# Antibody mutations against a DUF3846 domain-containing protein

The target is a DUF3846 domain-containing protein, or possibly one domain of it, and the binder is an antibody Fv.

Target sequence: MKLYEVGCIVKDVQPKNGEKISLEEAQALVDGYVELVHLNDDNILLCDEEGLLKHKPINTLATIQARGLGWKGSYLVGSVLFLKDKEF

Starting binder: VH: EVQLVQSGAEVKKPGASVKVSCKASGYSVTEHATHWVRQAPGQGLEWIGGINARNGRTYYRRKFQGRVTMTADTSTSTVYMELSSLRSEDTAVYYCARPVVSIYGTKGKESYWGQGTLVTVSS VL: DVQVTQSPSSLSASVGDRVTITCRSSQSLDDEDDLFTISWYLHKPGKAPQLLIYDISIRASGVPDRFSGSGSGTDFTLTISSLQPEDFATYYCLQVSPGTITFGQGTKVEIK

Structure prediction before any mutation:
């Protein structure tokens, strides 16, 4: 699974316990409450539910990636975790 | 099922404080932020503020800054809103809620609201 | 200081009518420095508010197709294409901005 950070930074991430990431781990990576967004081909992303309210900056690279996977929304803000549905 | 259950109605005198509780079931208050909204008689809805119980972060509308305090007890999955220096204008129904606050355009979102707590401020 | 002005304050309509309610924000989505969203809620006396539309145009879970939202710039609209008996209520727009949430003052939709 890949973490997209603001400023065009992409990191590989491994769950602590097995192949599924826990809610607590996901919250720490996105720095907030987790919102799940469904994408194409069993891809999902996790992002901060409150990213707008917190004034998190637009994540341009994550936005482009999500649109390439079929997302129809406007913008993603803050850190975004990309993974498969089965991994969460 | 997700439910937000609030404490019962309160009658207060001007200058007093009120503390309203909101217990979440079906999820923990550490999983989603809790917001407070009120409606005075004959008036519209008014946002008071919100709390992130995971880290204690609060957002207060400027009008209430200095008079409102929001806290959480994560062990009981309960959020509290305390409003001090009460005036007659603070008479309202107070709701705790999980409104939709994101811009992510995901289909099928829901919002969840408590049943409301009537707070009456009268001499 | 974010302002959201809702119009009209009230309207009278009959079952089957098309109803349009507008919100105007003091901020503009045309301004690159302004990032915000608009939601619409329905509120009946003695009940909690009910979400209708979020992210300007997306219907919430279980909301009928007769409700639609649109808008850009400063102007945002809720439309009820064919008013039903259960739609007589007060409608609120809600703006979420960095650091704040602001309700419009409400639009009461009454039976004619």
């Amino acid at each position: 699974m890949k973490l997209y950070e603001v400023g065009c930074i992409v990191k590989d991430v491994q769950p602590k316990n097995g192949e599924k990431i826990s809610l607590e781990e996901a919250q720490a990576l996105v720095d907030g409450y987790v919102e799940l967004v469904h994408l194409n081909d069993d891809n999902i992303l996790l992002c901060d539910e409150e990213g707008l309210l917190k004034h998190k900056p637009i994540n341009t690279l994550a936005t482009i990636q999500a649109r390439g996977l079929g997302w129809k929304g406007s913008y993603l803000v803050g850190s975004v975790l990309f993974l498969k549905d089965k991994e969460f | 099922e997700v439910q937000l259950v609030q404490s019962g109605a309160e009658v207060k005198k001007p200058g007093a404080s009120v503390k309203v509780s909101c217990k979440a079931s079906g999820y923990s208050v550490t999983e989603h932020a809790t917001h407070w909204v009120r409606q005075a008689p004959g008036q519209g809805l008014e946002w008071i503020g919100g709390i992130n119980a995971r880290n204690g972060r609060t957002y207060y509308r400027r009008k209430f800054q200095g008079r409102v305090t929001m806290t959480a007890d994560t062990s009981t999955s309960t959020v509290y809103m305390e409003l001090s220096s009460l005036r007659s204008e603070d008479t309202a129904v107070y709701y705790c809620a999980r409104p939709v606050v994101s811009i992510y355009g995901t289909k099928g979102k829901e919002s969840y609201w408590g049943q409301g707590t009537l707070v009456t401020v009268s001499s | 200081d974010v302002q959201v002005t809702q119009s009209p304050s009230s309207l009278s309509a009959s079952v089957g009518d098309r109803v349009t309610i507008t919100c105007r924000s003091s901020q503009s989505l045309d301004d690159e420095d302004d990032l915000f969203t608009i939601s619409w809620y329905l509120h009946k006396p003695g009940k909690a508010p009910q979400l209708l539309i979020y992210d300007i145009s997306i219907r919430a879970s279980g909301v009928p197709d007769r409700f639609s939202g649109s808008g850009s710039g400063t102007d945002f609209t809720l439309t009820i294409s064919s008013l039903q008996p259960e739609d007589f209520a007060t409608y609120y727009c809600l703006q979420v901005s960095p650091g704040t949430i602001t309700f419009g003052q409400g639009t009461k939709v009454e039976i004619k």

The site spans helices, strands and loops. It includes acidic residues (D31, E35, D48, E49, E50), hydrophobic and aromatic ones (Y33, C47, L52, L53, W71, Y75, L76, V77) and the basic K54.

Target residues carry no prefix, while H: and L: mark the binder's heavy and light chains, each numbered sequentially. Every round mutates the parent, the best design so far. All structures and binding outcomes here are computed predictions, not measurements.

## Round 1: H:N52->E + L:E32->P

This pair makes the design more likely to bind, by the model. In CDR-H2, H:E52 gives up the asparagine's hydrogen bond to Y33 but still rests against the ring and adds a salt bridge to K54. That pairing may outweigh repulsion from nearby D48 and E50. L:32 has no lasting target contact before or after, although its contribution cannot be separated. Both mutations carry forward.

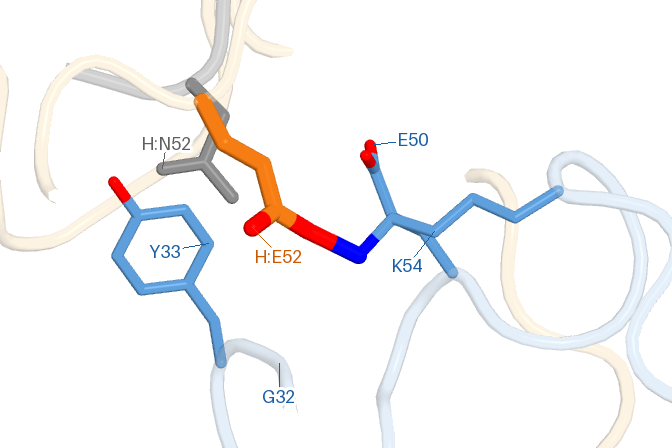
H:N52->E, with the old side chain gray, the new one orange, and target residues Y33, E50 and K54 blue. Each close-up shows one of several predicted models, with close polar atoms joined by dashes; the discussion ignores those that don't recur across predictions.

## Round 2: H:T30->L + H:A33->R

With these CDR-H1 mutations, the model finds binding less likely. H:L30 keeps the backbone hydrogen bond to Y33, and H:R33 stays against that ring while adding a salt bridge to E50. The contacts do not explain the decline, and the parent stays.

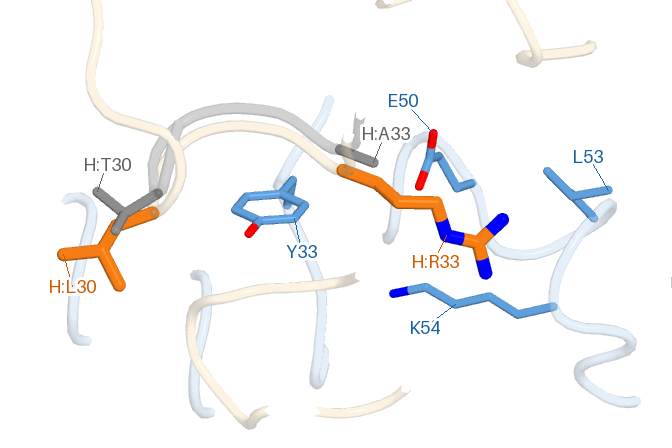
H:T30->L + H:A33->R beside Y33, E50, L53 and K54.

## Round 3: H:S102->Q

The glutamine variant is predicted to be less likely to bind. In CDR-H3, serine hydrogen-bonds to E35 and lies against E49, whereas glutamine only grazes them. The salt bridge from H:K109 to E35 also disappears, suggesting that the longer side chain fits this acidic patch poorly.

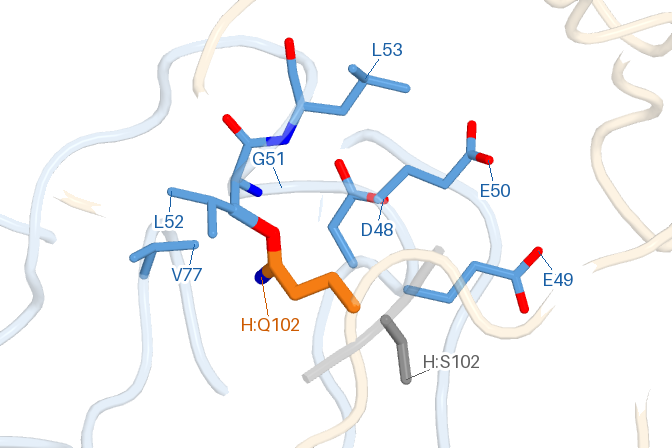
H:S102->Q with the target stretch from D48 to L53.

## Round 4: H:V101->T + H:S102->G

Changing these neighbours lowers the modelled likelihood of binding. H:T101 adds a hydrogen bond to E50, which valine only touches, but glycine loses the serine's bond to E35, and H:T106 loses its own. A new backbone bond from H:Y104 to E35 apparently fails to compensate.

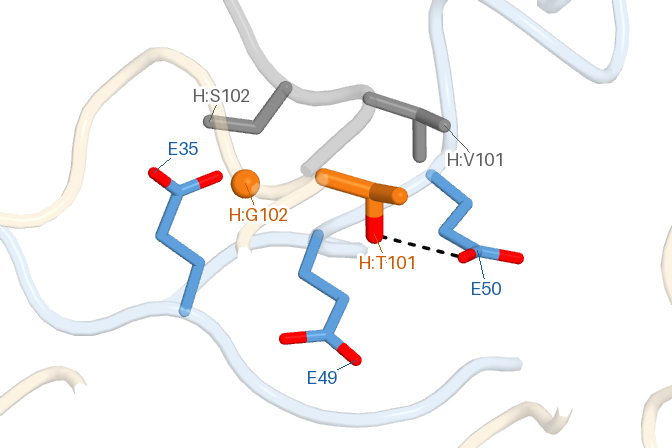
H:V101->T + H:S102->G near E35, E49 and E50.

## Round 5: H:R54->L + H:Y104->H

By the model, this variant is more likely to bind, and it becomes the parent. H:L54 gives up the arginine's salt bridge to D31 while keeping its packing and backbone bond with Y33. H:H104 trades the tyrosine's contacts with V37 and L76 for a hydrogen bond to E35. This round alone cannot tell which mutation helps.

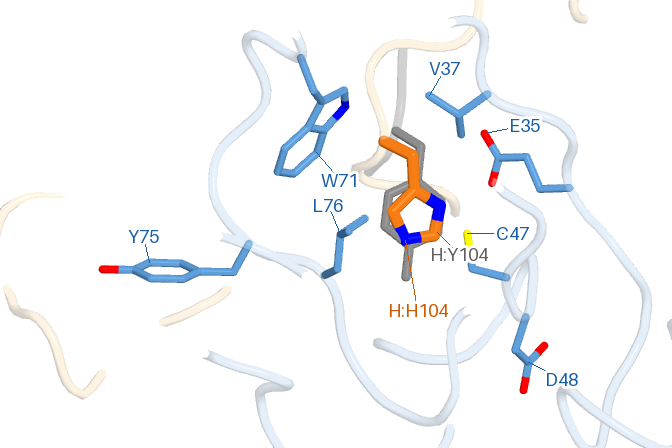
H:Y104->H among E35, V37, C47, W71 and L76.

## Round 6: H:Y59->F + H:I103->T

Together these leave the design less likely to bind, in the prediction. H:F59 loses the tyrosine's contact with K54. H:T103 leaves L52, where isoleucine sits, to touch Y75 and hydrogen-bond to its backbone. Either loss of packing could be responsible.

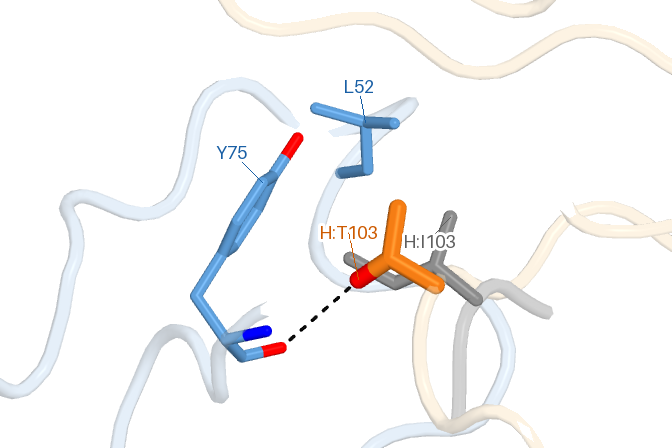
H:I103->T with L52 and Y75.

## Round 7: H:T30->I

The model rates the isoleucine variant about as likely to bind as the parent, which is retained. The backbone hydrogen bond from H:30 to Y33 gives way to glancing contact with Q27 and Y33, so that bond seems dispensable.

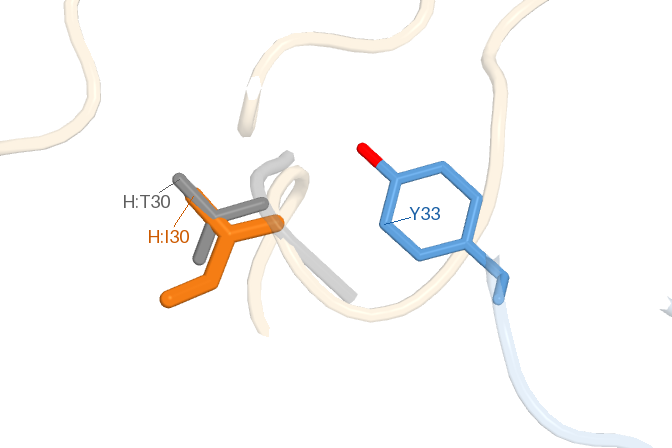
H:T30->I next to Y33.

## Round 8: L:L35->R + L:T100->H

Binding is predicted to be less likely with these light-chain mutations. L:R35 loses the leucine's contact with L52, keeps I58, reaches Y75, and hydrogen-bonds to H55 and the K56 backbone. L:100 only brushes L53 either way. The new polar bonds may be a poor exchange for covering hydrophobic L52.

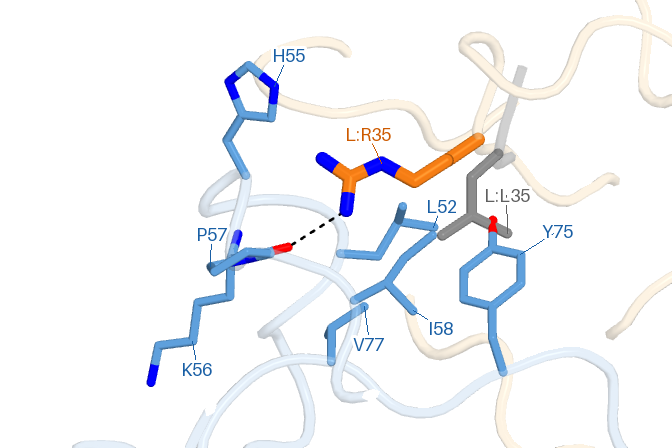
L:L35->R among L52, H55, K56, I58 and Y75.

## Round 9: H:R57->W + H:V101->F

This doubly aromatic variant is far less likely to bind, by the model. H:W57 lies against K54, removing a close approach of positive charges, but H:F101 loses the valine's contact with E50. Hydrogen bonds from H:H104 and H:T106 to E35 vanish, as does the backbone bond to W71. The added bulk plausibly displaces CDR-H3, though neither mutation is tested alone.

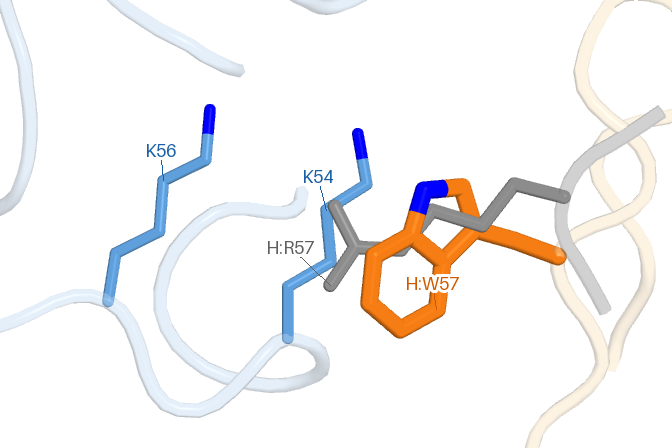
H:R57->W beside K54 and K56.

## Round 10: H:K109->F

Phenylalanine here makes binding less likely in the model. It touches E35, as lysine does, and also E49, while L:V96 loses contact with L53. A positive charge probably suits these carboxylates better than a nonpolar ring.

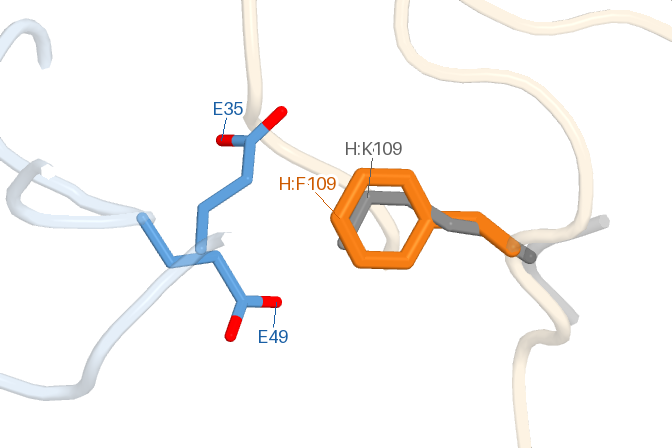
H:K109->F near E35 and E49.

## Round 11: H:H104->Y

With tyrosine restored, the design is more likely to bind, by the model, and becomes the parent. The histidine's hydrogen bond to E35 goes, but the larger side chain reaches L76 and V77 and hydrogen-bonds to the D48 backbone, apparently filling the pocket better. This design differs from the round 1 variant only by H:R54->L, so the gain in round 5 can be assigned to the leucine.

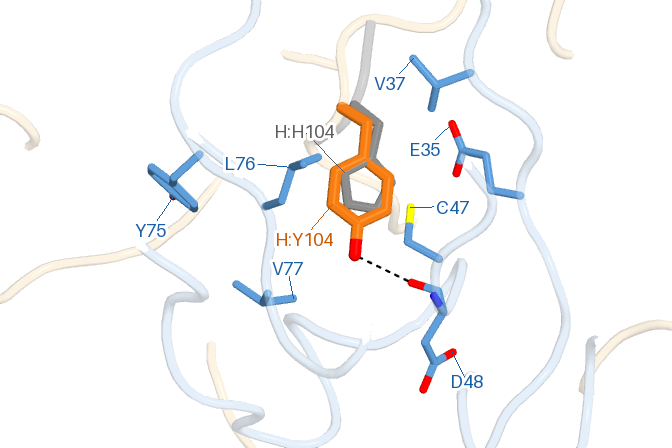
H:H104->Y among E35, C47, D48, L76 and V77.

## Round 12: H:E52->R + H:S102->Q

The predicted chance of binding falls sharply with this pair. H:R52 forms a salt bridge to E50 but puts a positive charge beside K54, the glutamate's former partner, and H:R57 loses its bridge to D31. H:Q102 keeps the E35 hydrogen bond this time. Glutamine is already unfavourable alone, so the charge reversal may be only part of the cost.

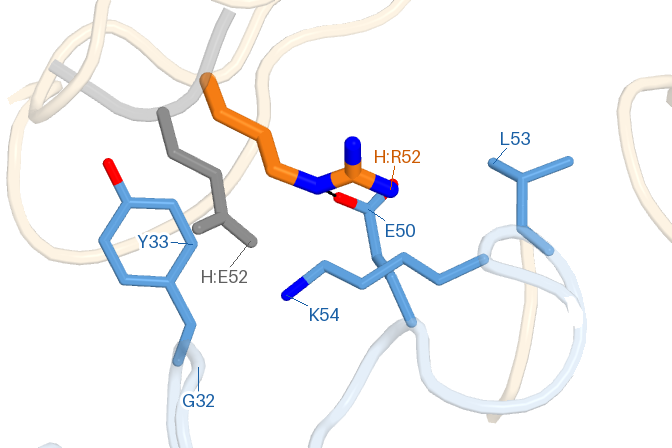
H:E52->R beside Y33, E50 and K54.

## Round 13: H:Y104->K + L:S97->F

The model judges this combination far less likely to bind. H:K104 gains a salt bridge to E35 and keeps the bonds to D48 and W71, but loses L76 and V77. L:97 only skims L52 and L53 in either form. As with histidine, a polar link to E35 seems not to replace the tyrosine's packing.

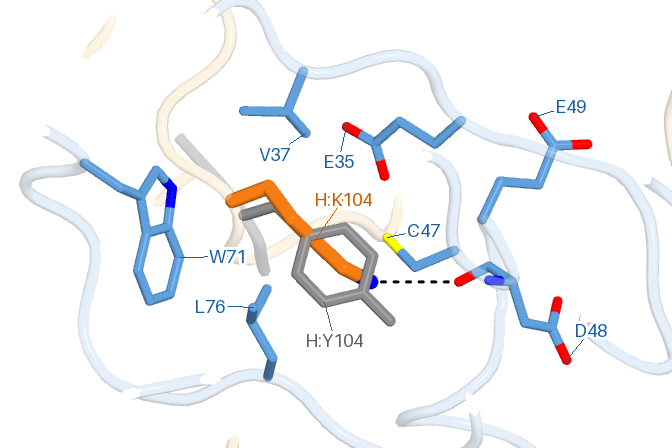
H:Y104->K among E35, V37, C47, D48 and W71.

## Round 14: H:H32->L + H:S102->A

These nonpolar replacements make binding much less likely, by the model. H:32 loses its hydrogen bond to E49, and H:102 loses its bond to E35. H:Y104 also lets go of D48 and V77. The acidic patch appears to need polar partners, though the cost cannot be divided between the mutations.

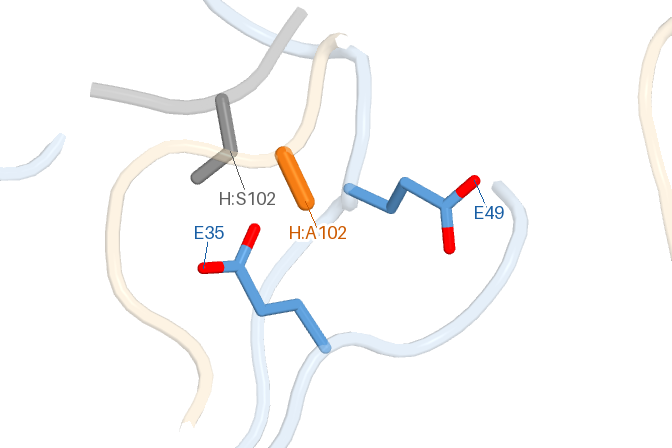
H:S102->A near E35 and E49.

## Round 15: H:I103->E + L:T100->S

The resulting design is predicted to be far less likely to bind. H:E103 still touches L52 and adds hydrogen bonds to the backbone of G51, L52 and L53, while L:100 remains marginal. However, the glutamate lies against E50, H:V101 loses that residue, and H:Y104 loses its bond to D48. Burying an acid beside another acid may cost more than the new bonds return.

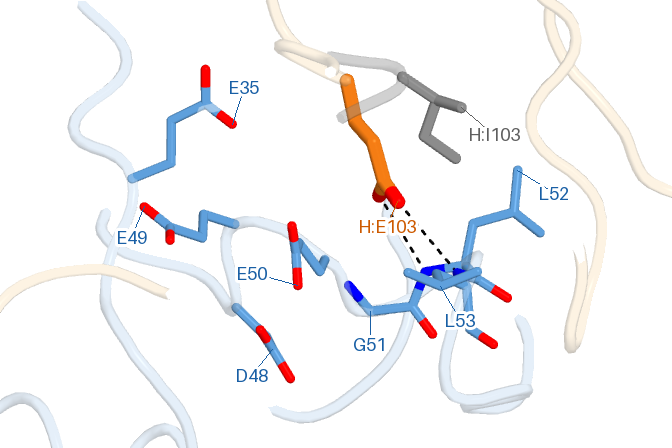
H:I103->E with E50, G51, L52 and L53.

## The final design

The best design comes from round 11 and carries H:N52->E + H:R54->L + L:E32->P. By the model, it is far more likely to bind than the start, and its interface is predicted with confidence.

Final sequence: VH: EVQLVQSGAEVKKPGASVKVSCKASGYSVTEHATHWVRQAPGQGLEWIGGIEALNGRTYYRRKFQGRVTMTADTSTSTVYMELSSLRSEDTAVYYCARPVVSIYGTKGKESYWGQGTLVTVSS VL: DVQVTQSPSSLSASVGDRVTITCRSSQSLDDPDDLFTISWYLHKPGKAPQLLIYDISIRASGVPDRFSGSGSGTDFTLTISSLQPEDFATYYCLQVSPGTITFGQGTKVEIK

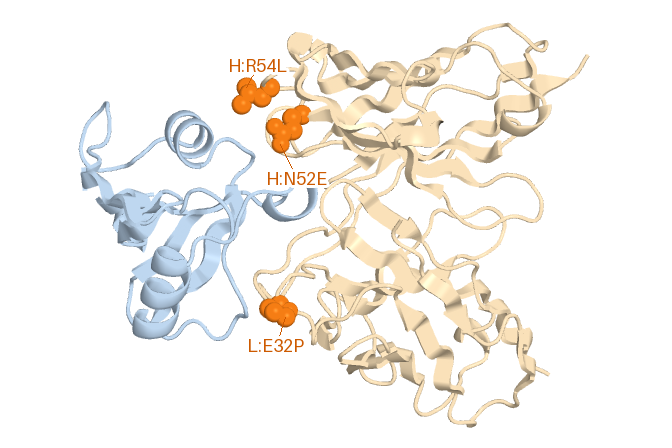
The final complex, with the target pale blue, the binder pale orange, and side chains that differ from the start as orange spheres.

## What this target wants from a binder

The predictions favor tyrosine at H:104, against C47, L76 and V77. Around the acidic E35 and E49, they favor a small hydrogen-bond donor at H:102 and a positive charge at H:109, with H:H32 and H:T106 supplying further bonds. Beside Y33, leucine is preferred to arginine at H:54.

Paired mutations give less certain support for glutamate at H:52, facing K54, and for hydrophobic side chains at H:103 and L:35 around L52. H:30 tolerates isoleucine.

The model argues against lengthening H:S102 or removing its hydroxyl, and against replacing H:Y104 with histidine or lysine. More tentatively, it disfavors bulk at H:33 or H:101, a positive charge at H:52, and charged residues against L52. An extra salt bridge or hydrogen bond does not by itself improve predicted binding, since several variants gain one and still fall behind their parent.